# Mutations in a minibinder against a sulfotransferase family protein

The target was a sulfotransferase family protein from Halieaceae.

Target sequence: MSVNFVIVGAPRTGSTLLVRTLNSIEGVRCHGELLQRNVVRGLEDGFDPEQATAEQRKARAERLYAEREADPVGFIFDALADDGLATGLKITYEIFFDPRWQVVVEQLVNSPDMRFVHLLRHNELRRYVSEEILYAGGPNHSAAGGRAEQSVQIAVDIDAFLARQQEVVATAQQLRTLVAERETLEVSYEAMARDIGAEVSAICAFLDPGIDTSGTRAALSKVGAKDLRATVSNVDELLAHPATRGFVEEE

Starting binder sequence: GIEIEKLAGQIIEFEFKDGILKVIVNGAITIIADFRKGKVETSIKESAKSKVKRLVAFATPDGELQVYITYKDYEILIFRDVYEQEALVIDKD

The two are predicted to dock like this:
Amino acid sequence: MSVNFVIVGAPRTGSTLLVRTLNSIEGVRCHGELLQRNVVRGLEDGFDPEQATAEQRKARAERLYAEREADPVGFIFDALADDGLATGLKITYEIFFDPRWQVVVEQLVNSPDMRFVHLLRHNELRRYVSEEILYAGGPNHSAAGGRAEQSVQIAVDIDAFLARQQEVVATAQQLRTLVAERETLEVSYEAMARDIGAEVSAICAFLDPGIDTSGTRAALSKVGAKDLRATVSNVDELLAHPATRGFVEEE
Amino acid sequence: GIEIEKLAGQIIEFEFKDGILKVIVNGAITIIADFRKGKVETSIKESAKSKVKRLVAFATPDGELQVYITYKDYEILIFRDVYEQEALVIDKD
Repeated sequence: MSVNFVIVGAPRTGSTLLVRTLNSIEGVRCHGELLQRNVVRGLEDGFDPEQATAEQRKARAERLYAEREADPVGFIFDALADDGLATGLKITYEIFFDPRWQVVVEQLVNSPDMRFVHLLRHNELRRYVSEEILYAGGPNHSAAGGRAEQSVQIAVDIDAFLARQQEVVATAQQLRTLVAERETLEVSYEAMARDIGAEVSAICAFLDPGIDTSGTRAALSKVGAKDLRATVSNVDELLAHPATRGFVEEE
Repeated sequence: GIEIEKLAGQIIEFEFKDGILKVIVNGAITIIADFRKGKVETSIKESAKSKVKRLVAFATPDGELQVYITYKDYEILIFRDVYEQEALVIDKD
């Protein structure tokens, strides 16, 4: 019987890269975000989209959406029912606390053997900037920053950032309270950025000590702009403000 | 900018400019992803074609390039998130 788990955190905490690494480990399956409002994405059921026609991909997407909408609790728990060592999914805070999914989330939290991996990113400014850049420069935004030939760059509204920071901190505490009776492991993006292999090994040991991570080697690195000045136009303002300065200087 | 990384035993170069991500793996495999058009092109140097059993690359709507390179005895998985400015490389037996 597979150990079930939920990875939960704010957007842009490295959860997608963690899910990819977990899925490379024998006996571990981690679905993506199965609870997106208008689509089922990230189901790890062995489907290879490169071996499927566009019509087959569309038909599968429509079927999965219909199945989930007909019985969301059944859909999620069927996805968690696996004969591997550990099977889980990832859920952002937004989805976890969305009234639309309340019944699903209650079943997850009230499952006595469910384990939670709570992802944190302590540098909220860097998380916030990544989130803002995604909305400004998404693949479908030809007018992201107004220039396709340039790096996407944003100005940080400090009041909006501080409000978002307060919201994320409060949500993290709300989550801790909600899952207080469940086995929970807190993992930081910053620790994963230093050594994702070590953090994945720790997560696997938390899930099931029998999981063997030795056949997989993974590395995570910054491959773009490491200096906020490449992505943020008002870094000097952030350095001058006592509530944001520390975040500018840290990873 | 152009970055050269030694990740999980691989030498991987990343260049993201003008919505186009170019990835070169071990000097022999080139992947070019245009995220605005959702198009991915791949090429393998002739000298490396016999070593690569399968090459799959695609870009997601969320700005991630996913690359799967299958050799005879192992597989390399590369995930690059252009908005997070990060890459993950997995080398598995």

All structures and binding outcomes here were predicted by computation, and none was measured.

## F35H

The first candidate changed the binder's F35, a loop residue with no consistent target contact. It was predicted to bind far worse than the starting design, which served as the reference, and could not be placed reliably on the target. Contacts did not explain this; the phenylalanine may have supported the binder's own fold.

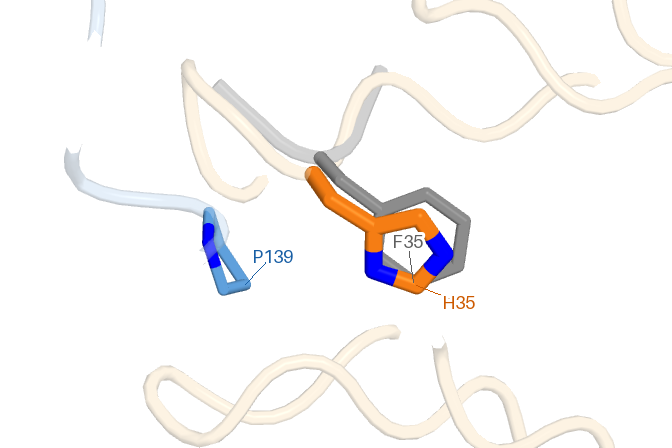
F35H overlaid on the reference pose near target P139, with the old side chain gray, the new one orange and the target blue. The close-ups each come from a single predicted structure, whose polar contacts are dashed; the description keeps to bonds found in a majority of the models.

## E5V

In the binder's first strand, E5 hydrogen-bonded to target S221 and lay against target V223. Valine here was predicted to impair binding. It only grazed S221, although binder R36 gained contact with target E149. Valine's short side chain cannot form hydrogen bonds, which probably mattered in this background.

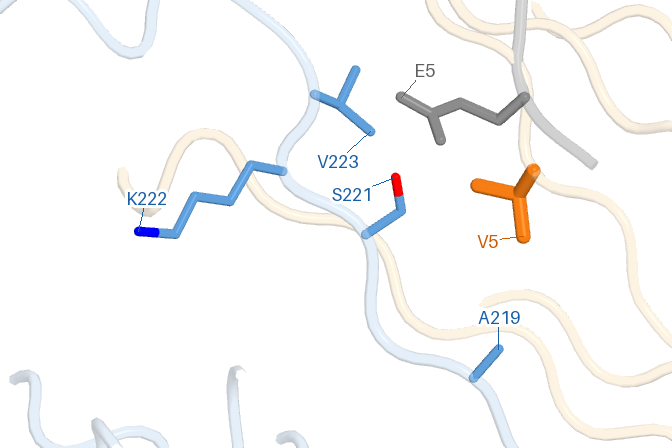
E5V with target A219, S221, K222 and V223.

## I90T and D91N

Both mutations lay in the binder's last strand, where I90 touched target S24 and D91 held target R217 through a backbone hydrogen bond and a salt bridge. The candidate was predicted to bind much more weakly, and no dependable bound structure emerged. Reduced hydrophobic surface or the lost charge could have been responsible.

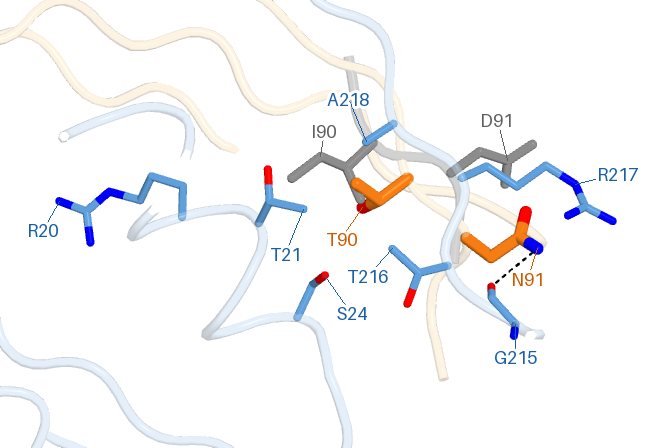
I90T and D91N with target residues including T21, S24 and R217.

## F79Y and V89I

Binder F79, in the eighth strand, rested on target R20, while V89, in the last, paired its backbone with target A219. Together the mutations were predicted to impair binding severely, leaving the binder's placement uncertain. The added hydroxyl or the extra carbon may have fitted poorly, but neither was tested alone.

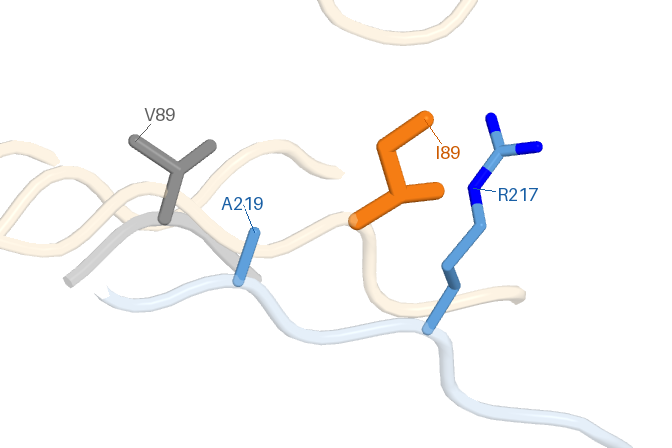
V89I overlaid on the reference pose, with target R217 and A219.

## L88F

From the binder's last strand, L88 nestled against the helical target residues L17 and I196. With phenylalanine, the candidate was predicted to bind far worse and gave no convincing complex. This hydrophobic patch probably accommodated a branched side chain more readily than a large, rigid ring.

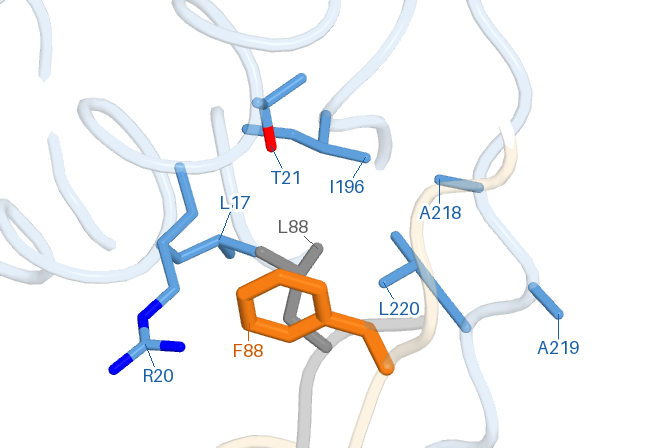
L88F with target residues including L17, I196 and L220.

## D91V

This candidate replaced binder D91, the backbone and salt-bridge partner of target R217. It was predicted to bind far more tightly and became the reference.

V91 gave up the salt bridge but kept the backbone bond. Binder F14 gained contact with target S221, and binder F16 with target V223. Binder E3 left target V223 and G224 for a salt bridge with target K226, while binder D62 lost its bridge to target R41. Valine favors β-strands much more than aspartate does, so it plausibly steadied the pairing between binder and target strands.

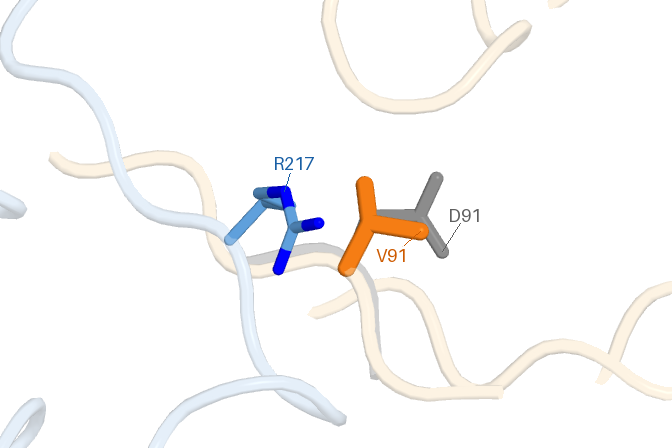
D91V with target R217.

## E5Y

In the new reference, binder E5 lay against target A219. Tyrosine left predicted binding about the same, and the mutation was not kept. Y5 touched target A219 and S221 and hydrogen-bonded to the backbone of target L220. Losses elsewhere may have offset this, including the backbone bond between binder Q85 and target V223.

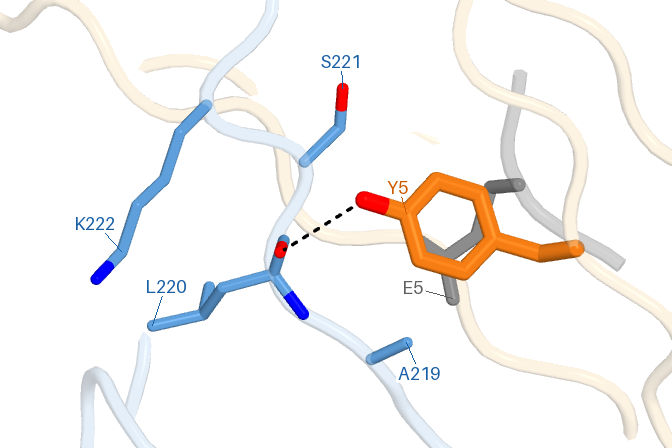
E5Y with target A219, L220, S221 and K222.

## F14Q

F14, in the binder's second strand, leaned on target S221 and V223. The glutamine candidate was predicted to bind much more weakly. Q14 retained only V223, the binder shifted, and its L7 parted from target R217 and A218. The aromatic ring had probably helped seat the sheet in a way that a flexible, polar side chain could not.

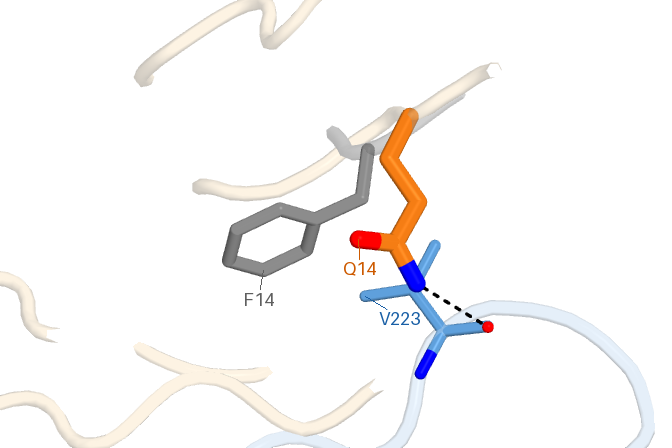
F14Q with target V223, the reference binder overlaid on the new pose.

## R36L and I90K

The binder's loop residue R36 brushed target A148, and its I90 sat against target S24. Mutating both was predicted to impair binding greatly, and no reliable pose was found. Both candidates that made position 90 more polar fared badly, suggesting a need for hydrophobic packing, although each carried a second mutation.

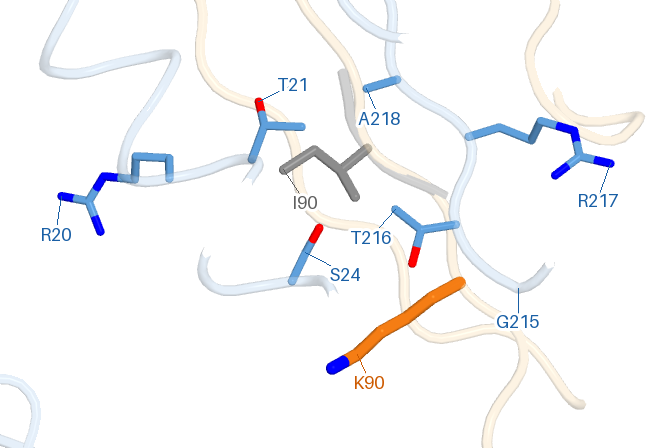
I90K overlaid on the reference pose, near target T21, S24 and R217.

## D18M

D18 occupied a binder loop without a lasting target partner. Methionine made little difference to predicted binding and was not carried forward. It just reached target E149, probably too lightly to matter.

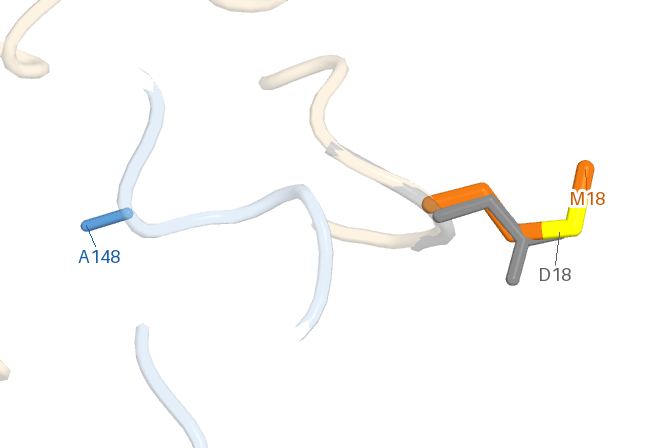
D18M with target A148.

## F16Y

In the binder's second strand, F16 contacted target E149, V223 and G224. The tyrosine candidate was predicted to bind about as well, so the reference stood. Y16 hydrogen-bonded to E149 and still touched the other two. A bond to a surface carboxylate competes with water, which may explain the lack of gain.

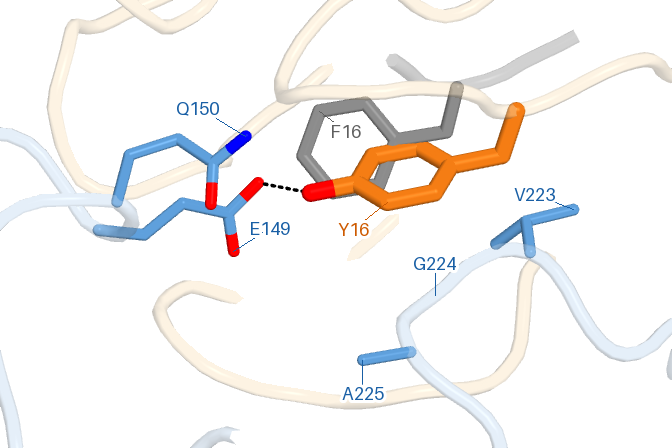
F16Y with target residues including E149, V223 and G224.

## G19I

Binder G19, in a loop, had no persistent contact with the target. Predicted binding was essentially unchanged by isoleucine, and glycine was retained. I19 met target A148 and Q150, but packing against this loop apparently added little.

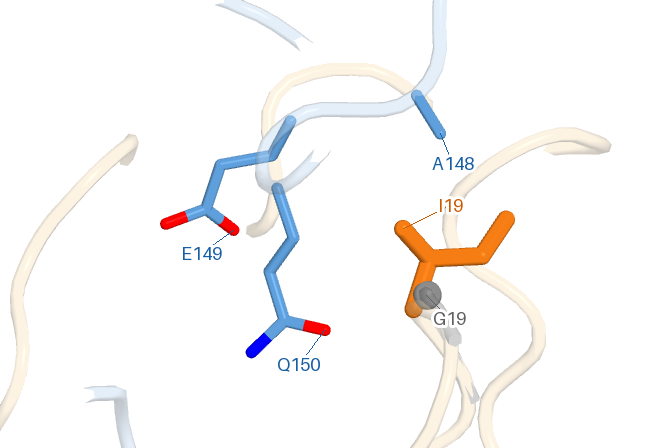
G19I with target A148, E149 and Q150.

## E5V and R80F

In the reference, binder E5 touched target A219, and binder R80, in the eighth strand, formed a salt bridge with target E149. The double mutant was predicted to bind better and became the reference.

F80 settled on target V223, while V5 only skimmed target A219 and S221. Binder E3 now hydrogen-bonded to S221, and binder E84 gained a salt bridge with target R121, although binder F14 and F16 lost some packing. An aromatic ring against hydrophobic V223 was a plausible source of the gain. However, R80F was never tested alone, and E5V may have cost less than before because E5 had already lost its bond to S221.

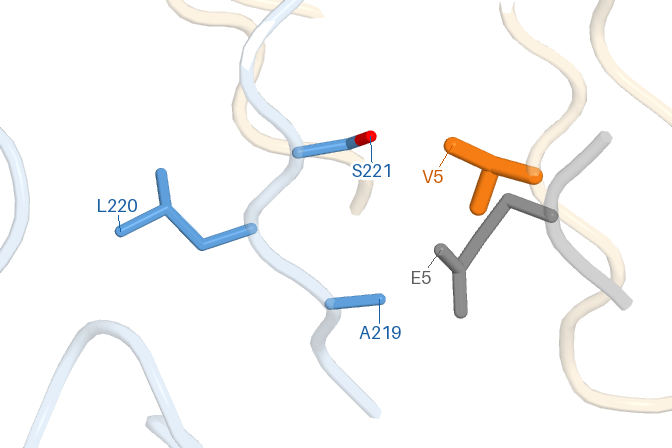
E5V with target A219, L220 and S221.

## R36K and P61K

These binder loop residues made only glancing contacts, R36 with target R147 and P61 with target H141. With lysine at both, the candidate was predicted to bind much like the reference and was set aside. K36 reached target E149 and K61 reached target P139, probably too peripheral to contribute much.

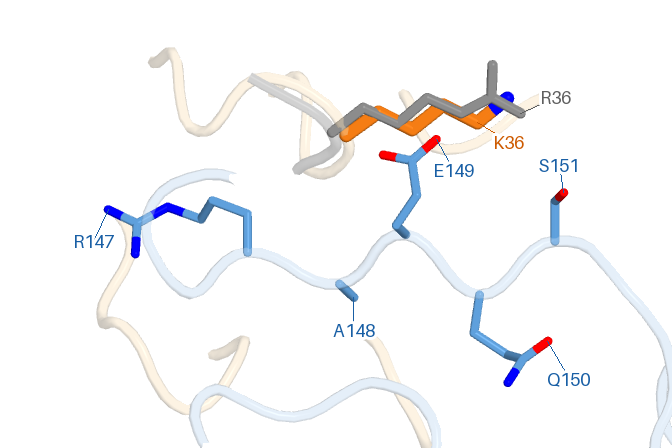
R36K with target R147 through S151.

## A87Y

A87, in the binder's last strand, shared a backbone hydrogen bond with target S221. The tyrosine candidate was predicted to bind more weakly. Y87 kept that bond and spread across target S221, K222 and V223, but binder E3 lost S221, and binder Q85 lost its backbone bond to target G224. The bulky ring seemingly disturbed its neighbors.

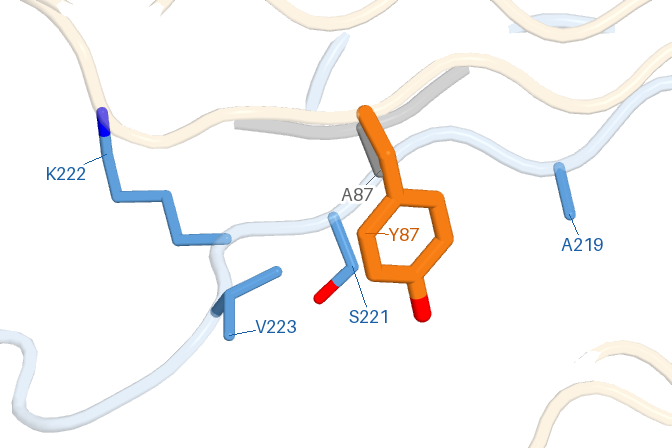
A87Y with target A219, S221, K222 and V223.

## K37N and E84D

Both mutations fell in binder loops. K37 grazed target R147, while E84 formed salt bridges with target R12, R121 and K222 and hydrogen bonds with target S130 and K222. Predicted binding scarcely changed, and neither mutation was kept. N37 had no regular partner; D84 preserved both hydrogen bonds but bridged only to R12. The shorter carboxylate appeared sufficient for this basic site.

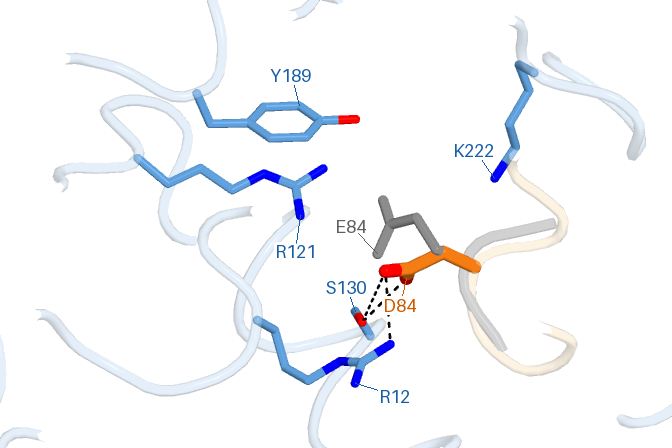
E84D with target R12, R121, S130, Y189 and K222.

## The design with E5V, R80F and D91V

The best design carried E5V, R80F and D91V. It was predicted to bind far more tightly than the starting design, with a confidently modelled interface.

Final binder sequence: GIEIVKLAGQIIEFEFKDGILKVIVNGAITIIADFRKGKVETSIKESAKSKVKRLVAFATPDGELQVYITYKDYEILIFFDVYEQEALVIVKD

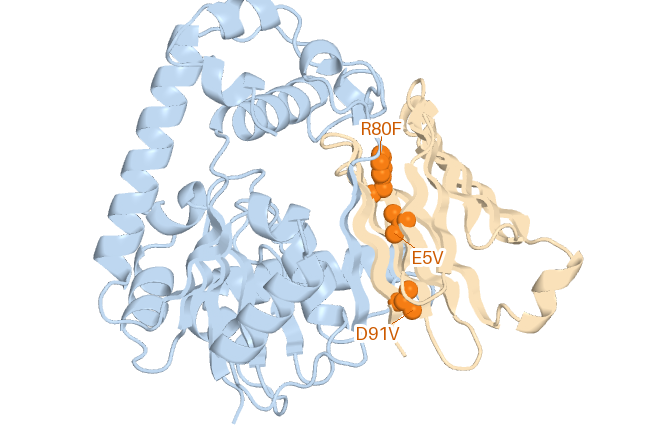
The whole final complex, target pale blue and binder pale orange, with the E5V, R80F and D91V side chains as orange spheres.

## What the predictions favored

The predictions favored a binder strand, from Q85 to V91, paired backbone to backbone with target R217 through G224. Strand-forming valine suited binder position 91 better than a salt-bridging aspartate. Small alanine was preferred at 87, leucine at 88 against target L17 and I196, and probably a hydrophobic residue at 90 against target T21 and S24.

Beside that strand, the favored design placed phenylalanines 14 and 80 on target V223, and an acidic residue at 84 near target R12 and S130. Extra contacts with the target loop around E149 brought no clear predicted gain.

The binder changes to avoid were aromatic rings at 87 or 88, polar replacements for F14 or F35, and the pairs F79Y with V89I, I90T with D91N, and R36L with I90K. Overall, the predictions favored preserving the strand pairing and its close side-chain fit over adding contacts around it.